# Fitting a helical minibinder to a MarR-type domain

This site on an HTH marR-type domain-containing protein from Sphingomonadales poses a problem of mixed chemistry. Exposed leucine and isoleucine side chains lie among charged residues and backbone groups, so a binder must cover nonpolar surface without stranding polar atoms away from water.

Target sequence: MTGGKMTAVGKEDMGAAAVQQAGQIEFSFLLGDVTRKLRRAYDKEMQQLGLTRAQWQVLVRVLIIGSPTQTELADSLDIGRASAGNLIRQLEEKGYIKRYDDEDDQRVRRVIASKRAIASSEKMTQIGSDVASRAFAGIAEDELAVAAQVLGSIRRNVANL

Starting binder, 80 residues: DEEEKFYKFYKFAFSYDQRIAGFLMKVTGSKEEVIELIEKRIKNLKRQKKAYKKIEGFDLEFFEEMIKKYKEFLEEVKKQ

In silico complex, binder last:
Amino acid sequence: MTGGKMTAVGKEDMGAAAVQQAGQIEFSFLLGDVTRKLRRAYDKEMQQLGLTRAQWQVLVRVLIIGSPTQTELADSLDIGRASAGNLIRQLEEKGYIKRYDDEDDQRVRRVIASKRAIASSEKMTQIGSDVASRAFAGIAEDELAVAAQVLGSIRRNVANL
Amino acid sequence: DEEEKFYKFYKFAFSYDQRIAGFLMKVTGSKEEVIELIEKRIKNLKRQKKAYKKIEGFDLEFFEEMIKKYKEFLEEVKKQ
Repeated sequence: MTGGKMTAVGKEDMGAAAVQQAGQIEFSFLLGDVTRKLRRAYDKEMQQLGLTRAQWQVLVRVLIIGSPTQTELADSLDIGRASAGNLIRQLEEKGYIKRYDDEDDQRVRRVIASKRAIASSEKMTQIGSDVASRAFAGIAEDELAVAAQVLGSIRRNVANL
Repeated sequence: DEEEKFYKFYKFAFSYDQRIAGFLMKVTGSKEEVIELIEKRIKNLKRQKKAYKKIEGFDLEFFEEMIKKYKEFLEEVKKQ
């Protein structure tokens, strides 16, 4: 019995810890699965715009940020600068964005949404809202807020690794 | 017609940014980060006004209306 000085408590604590770790691992798999499925749902519906997944992601970031630099776009999308440059060129060729030099610092190249992109924004918003409505159906606002806080905490913890 | 589409987009963008600011507050609890977001949007709106005038020939008066809305929102956030 003595080898179990905390044996009953220790086994109980280890069992609880093992159950908690299993839950954390399963949550991590679930998070990855949800992310992939949600991305796929948006990509499927965005095919209506005739853009590749990478192209519409850049276009959406340009619309949200307003007038980003190429570096800001690359960082925002977690892609290489060369990849961002290629996508910018492709979107410019399709008439969705325009490049220009920053008036205050001509070493800085910026992008801005074209008239075509603005005209498409209403449809993109509609598509995004339709996907979101189906994906988040039956989820209360306070439930979503708690989930957001949990994800924010995980993001902070992971950033320190 | 084109000006109307721009105006509708920027009105929507303001509402979207209000939701983003609310989300950012919940996730970070940082009033300063929300203030920085709004200040960056105002700076970008001033940039966009100049850029669209130069690139597209659009002298869009609604940009000043949007900048005013963001400044009012900024003051609202600062009071919290």

All structures here are predicted, and every verdict on binding is computed from them rather than measured. Each step alters the template, the best design so far. Changes always refer to the binder, and target residues are marked as such.

## The surfaces around target Arg110 and Lys115

Step 1 combines K5L, K40R and R47K. Lys5, on helix 1, rests against target Ala119. On helix 2, Lys40 has no lasting contact and Arg47 lies against the like-charged target Arg110. Computed against the template, the result is flat, and the starting design stays. Lys47 gains salt bridges to target Asp102 and Asp104, perhaps offset by a lost hydrogen bond from binder Gln48 to target Gly66.

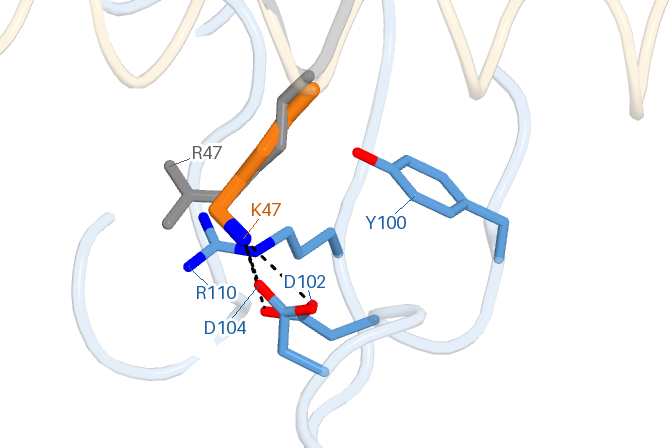
R47K beside target Asp102, Asp104 and Arg110, with the old side chain gray, the new one orange and the target blue. Only one of the repeated predictions is pictured each time, with dashes for its possible hydrogen bonds; the text counts only contacts that most of the models share.

Step 2 makes F6Y, R47D and E56S. Phe6 covers target Lys115 and Ile118, Arg47 meets target Arg110, and Glu56 pairs with target Lys98. There is reason to expect much weaker binding, and the changes are dropped. Tyr6 adds a hydrogen bond to the target backbone, but the short Asp47 and Ser56 largely leave the interface, which probably outweighs it.

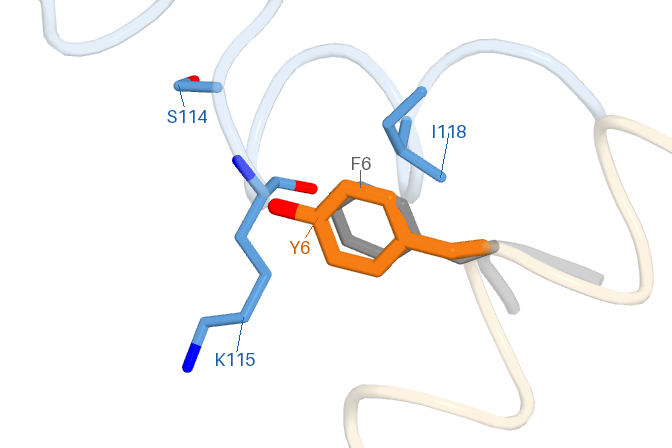
F6Y beside target Ser114, Lys115 and Ile118.

Step 3 tries E2Q, F6V and R47Q. Glu2 forms a salt bridge with target Lys115, which Phe6 also touches, while Arg47 adjoins target Arg110. If these changes were made, binding would probably be compromised. Gln2 and Val6 both lose target Lys115, and Gln47 only grazes the surface. Reduced packing is a plausible cause.

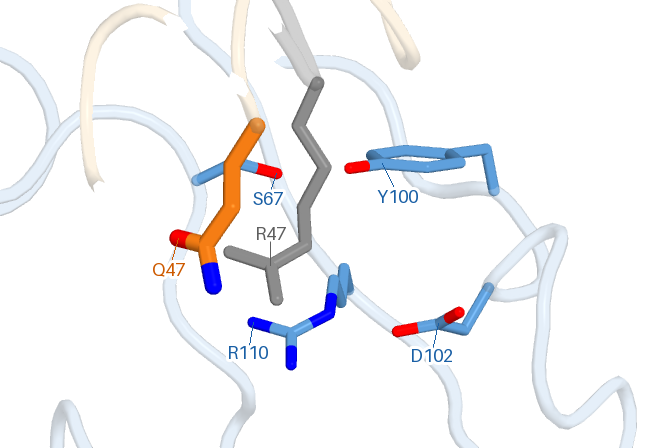
R47Q among target Ser67, Tyr100, Asp102 and Arg110.

Step 4 makes F6Y, A13M and V27A along helix 1. Phe6 lies on target Lys115 and Ile118, Ala13 has no stable partner, and Val27 contacts target Ala148 and Arg156. The predicted effect is an improvement, and this design becomes the template. Tyr6 hydrogen-bonds to the backbone of target Lys115, Met13 just reaches target Leu63 and Ile64, and Ala27 keeps only light contact. Either the new bond or the longer nonpolar side chain could account for the gain.

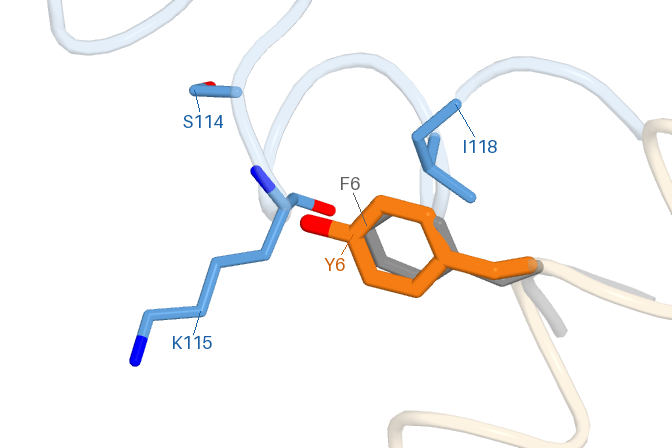
F6Y with target Ser114, Lys115 and Ile118.

## The target's Gly66 loop and neighboring strands

Step 5 puts R41M, R47N and Q48Y on helix 2. Arg41 skims target Ile64 and Ile65, Arg47 now pairs with target Asp102, and Gln48 bonds to the backbone of target Gly66. The computed outcome is strongly negative. Tyr48 keeps that bond, but Met41 loses contact and Asn47 forms no salt bridge. Polar contacts also vanish on helix 1, suggesting that the binder sits differently.

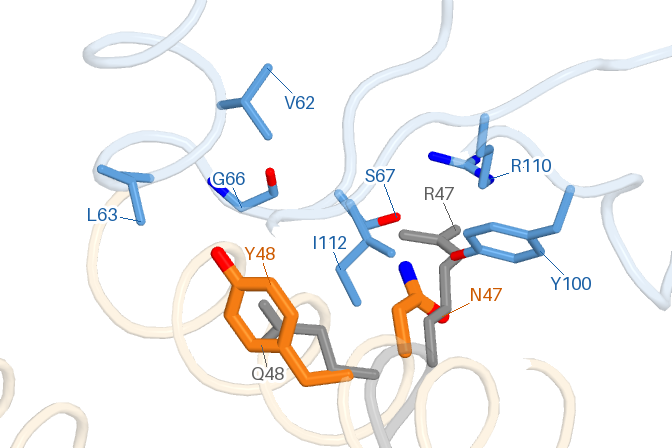
Q48Y and R47N near target Gly66, Ser67, Arg110 and Ile112.

Step 6 introduces E2D, F12M and R41K, where the old residues touch target Lys115, Thr125 and, lightly, Ile64, respectively. Binding is expected to be neither stronger nor weaker, so the template stands. Asp2 pairs with target Lys115, Met12 still covers target Thr125, and Lys41 bonds to the backbone of target Ile64. The new polar contacts may only repay the cost of displacing water.

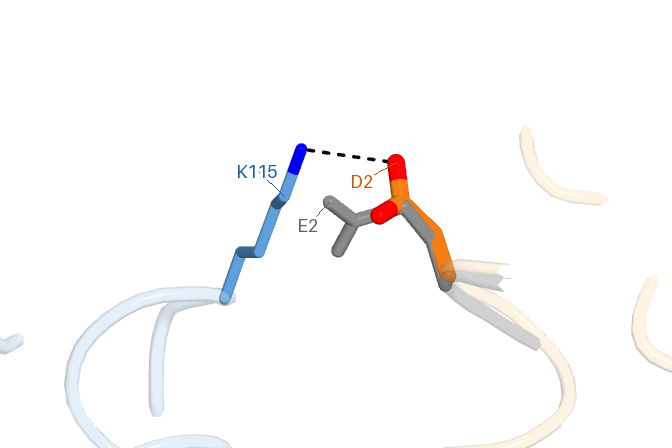
E2D beside target Lys115.

Step 7 combines A27V, R41K and E56W. Ala27 and Arg41 make glancing contacts, and Glu56 holds its salt bridge to target Lys98. With these changes, binding would probably be improved, and all three enter the template. Val27 regains target Ala148, Lys41 bonds to the target backbone, and Trp56 spreads over target Lys98, Ile112 and Ser114. A broad indole ring can cover both an isoleucine and a lysine's hydrocarbon stem, which may be worth more than an exposed charge pair.

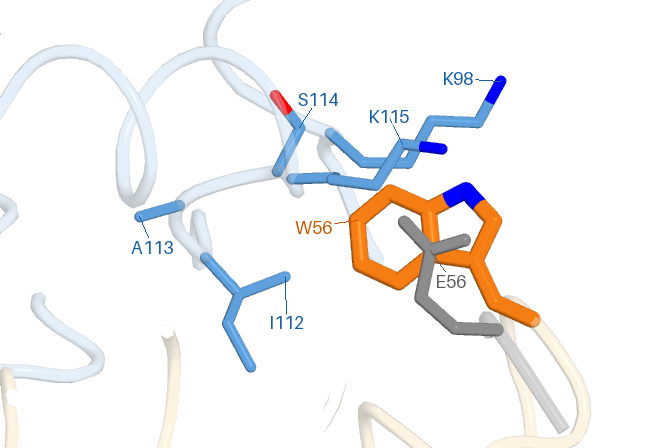
E56W among target Lys98, Ile112 and Ser114.

Step 8 makes K5L, V27A and R47K. Lys5 brushes target Ile118, Val27 meets target Ala148, and Arg47 pairs with target Asp102. Judged against the template, the modelled effect is neutral. Leu5 packs more widely and Lys47 adds target Asp104, while Ala27 draws back. Since step 1 is also flat, the extra contacts at positions 5 and 47 appear to be worth little.

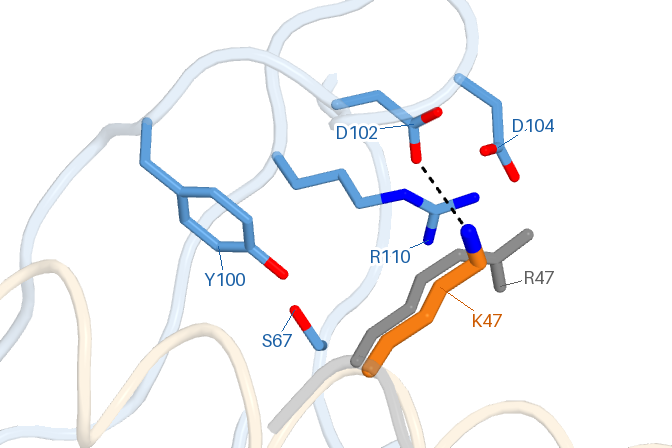
R47K with target Asp102, Asp104 and Arg110.

## The target helix around Ala148

Step 9 tries K5R, F23W and R47V. Lys5 lies near target Ile118, Phe23 on target Ala148, and Arg47 against target Asp102 and Arg110. The computed comparison is flat. Trp23 extends to target Leu144 and Ala145, Arg5 gains packing, and Val47 loses the salt bridge but still touches target Arg110. Either that bridge is dispensable or the gains conceal its loss.

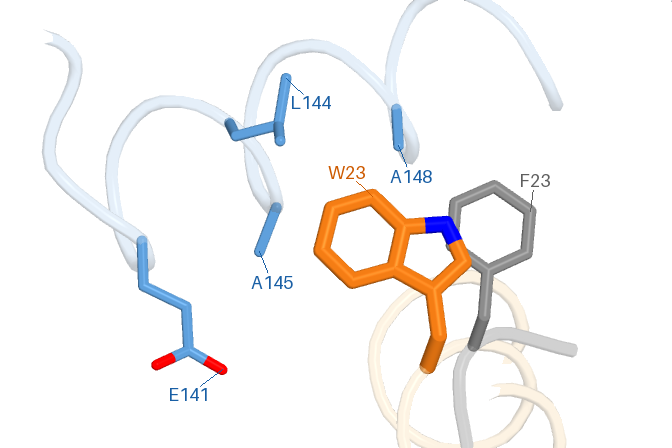
F23W beside target Leu144, Ala145 and Ala148.

Step 10 makes D17A, K26I and E72K. Binder Asp17 and Glu72, the latter on helix 3, have no persistent partners, and Lys26 skims target Glu141, Ala145 and Gln149. There is reason to expect about the same binding. Ile26 settles on target Ala145, probably too small a contact to matter, and the other two remain off the interface.

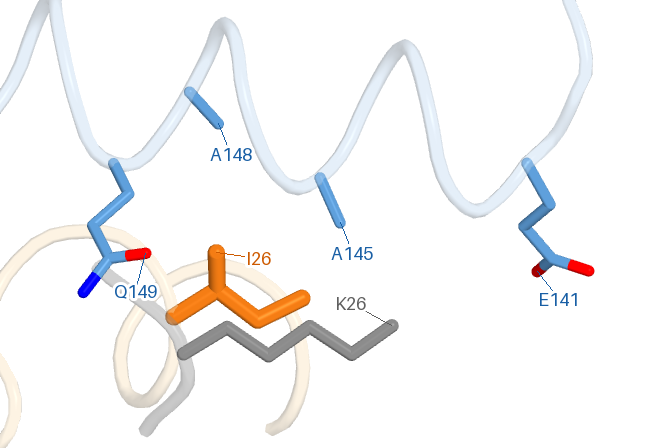
K26I near target Glu141, Ala145 and Gln149.

## The target's Ile118 helix and Tyr100 strand

Step 11 combines K5L, Y6F and M13L. Lys5 grazes target Ile118, Tyr6 bonds to target Lys115, and Met13 now rests on target Ile64. If these changes were made, binding would probably be untouched. Phe6 keeps the ring's packing without the hydrogen bond, Leu13 touches more lightly, and Leu5 gains contact. The tyrosine hydroxyl therefore seems inessential, at least in this combination.

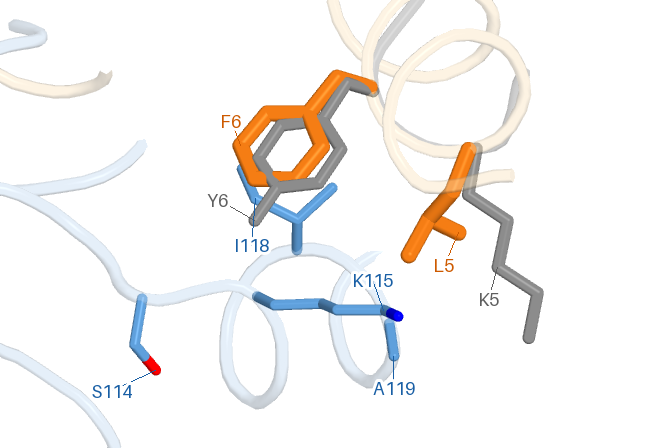
Y6F and K5L beside target Lys115, Ile118 and Ala119.

Step 12 introduces K5I, K40N and I55V. The two lysines just reach target Ile118 and Glu72, respectively, and Ile55 covers target Lys98 and Tyr100. The predicted effect is neutral. Ile5 meets target Ile118, Asn40 has no regular partner, and Val55 keeps both contacts, so a smaller branched residue apparently suffices there.

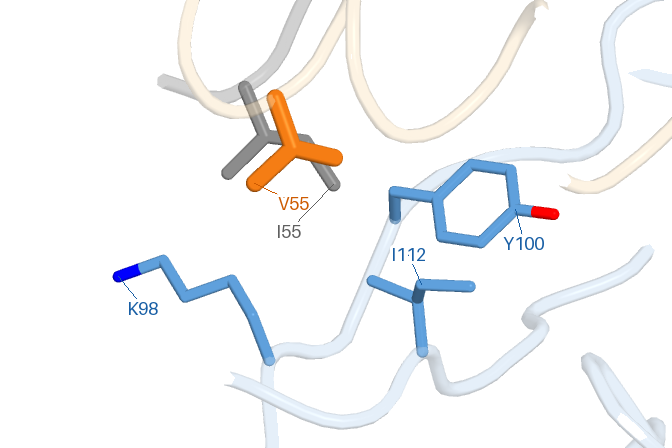
I55V with target Lys98, Tyr100 and Ile112.

Step 13 makes V27A, R47K and W56P. Val27 touches target Ala148, Arg47 pairs with target Asp102, and Trp56 spans target Lys98, Ile112 and Ser114. Computed against the template, the outcome is negative. Pro56 gives up that patch, and binder Tyr6 and Asn44 lose hydrogen bonds to the target backbone. The other two changes are tolerated in step 8, making proline, which is small and disrupts helices, the likely cause.

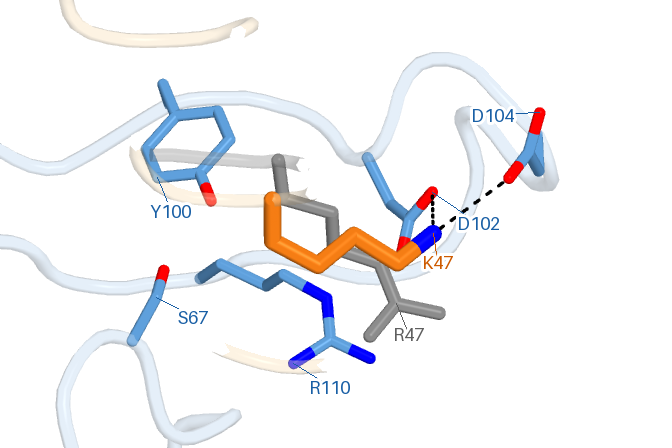
R47K among target Tyr100, Asp102, Asp104 and Arg110.

Step 14 tries K5L, F9S and F12L. Lys5 skims target Ile118, Phe9 nestles among target Leu63, Ile118 and Ser121, and Phe12 covers target Thr125. Weaker binding is expected. Ser9 hydrogen-bonds to target Ser121 but abandons the nonpolar contacts, and Leu12 loses target Thr125. As K5L is tolerated elsewhere, the missing rings are probably responsible, although their shares cannot be separated.

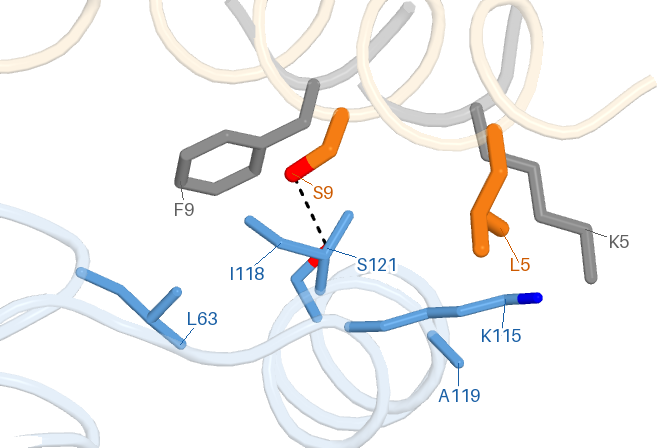
F9S and K5L near target Leu63, Ile118, Ala119 and Ser121.

## The surface around target Ile112 and Asp102

Step 15 combines K5F, F23I and Y52A. Lys5 brushes target Ile118, Phe23 meets target Ala148, and Tyr52 covers target Ile112 while bonding to the backbone of target Ala113. These changes would probably compromise binding. Phe5 finds target Ala119, but Ile23 disengages and Ala52 loses the bond and most of the packing. Again, the removal of aromatic contacts is the likely explanation.

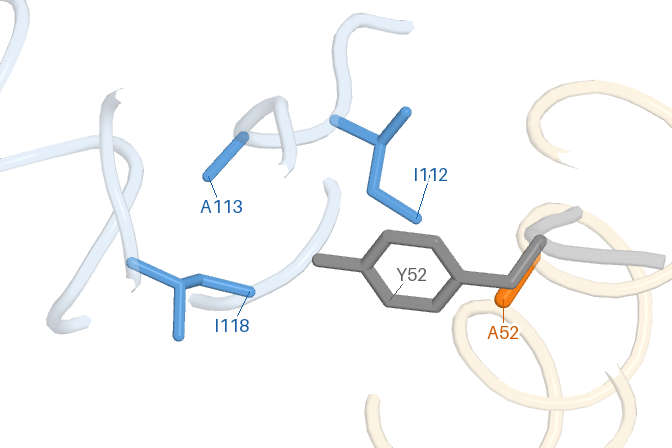
Y52A beside target Ile112, Ala113 and Ile118.

Step 16 makes K41R, I55V and W56E. Lys41 bonds to target Ile64, Ile55 lies on target Lys98 and Tyr100, and Trp56 covers target Lys98, Ile112 and Ser114. The modelled effect is a reduction in binding. Arg41 and Val55 preserve their contacts, whereas Glu56 recovers its salt bridge but loses target Ile112 and Ser114. This supports the inference that coverage matters more than charge at position 56.

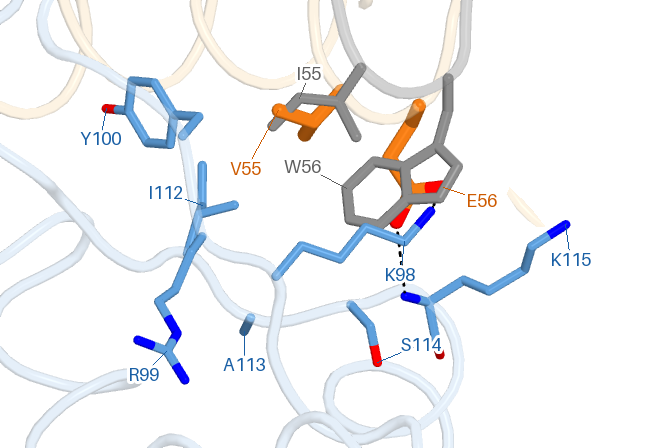
W56E and I55V among target Lys98, Tyr100, Ile112 and Ser114.

Step 17 introduces L24Q, V27A and R47K. Leu24 has no lasting contact, Val27 touches target Ala148, and Arg47 pairs with target Asp102. The computed result is flat. Gln24 stays off the interface, Ala27 loosens, and Lys47 adds target Asp104, once more without evident benefit.

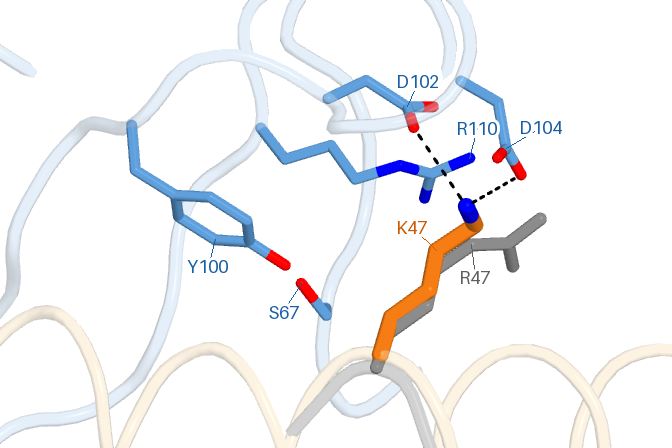
R47K near target Ser67, Asp102, Asp104 and Arg110.

## The whole interface

The best design is the template from step 7. It carries F6Y, A13M, R41K and E56W and is predicted to bind better than the starting design.

Final sequence: DEEEKYYKFYKFMFSYDQRIAGFLMKVTGSKEEVIELIEKKIKNLKRQKKAYKKIWGFDLEFFEEMIKKYKEFLEEVKKQ

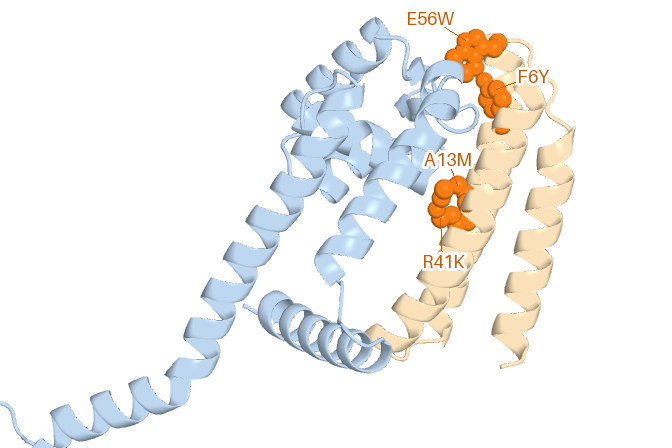
The final complex, with the target pale blue, the binder pale orange and the side chains that differ from the start as orange spheres.

The predictions favor aromatic coverage from both contacting helices. On helix 1, this means tyrosine or phenylalanine at position 6 and phenylalanine at 9 around target Ile118, supported by phenylalanine or methionine at 12 and a sizable nonpolar residue at 13. On helix 2, it means Tyr52 and Trp56 around target Ile112, with a branched nonpolar residue at 55. Binder Lys41 and Asn44 supply hydrogen bonds to the target backbone.

Binder positions 5, 26, 27 and 40 appear permissive, and position 23 accepts a larger ring. Position 47 tolerates arginine, lysine or valine, all of which reach target Arg110. Aspartate, asparagine and glutamine there occur only in poorer designs, though always alongside other changes. Above all, the predictions disfavor replacing the interface rings with small or polar residues, and they give little reward for extra surface salt bridges.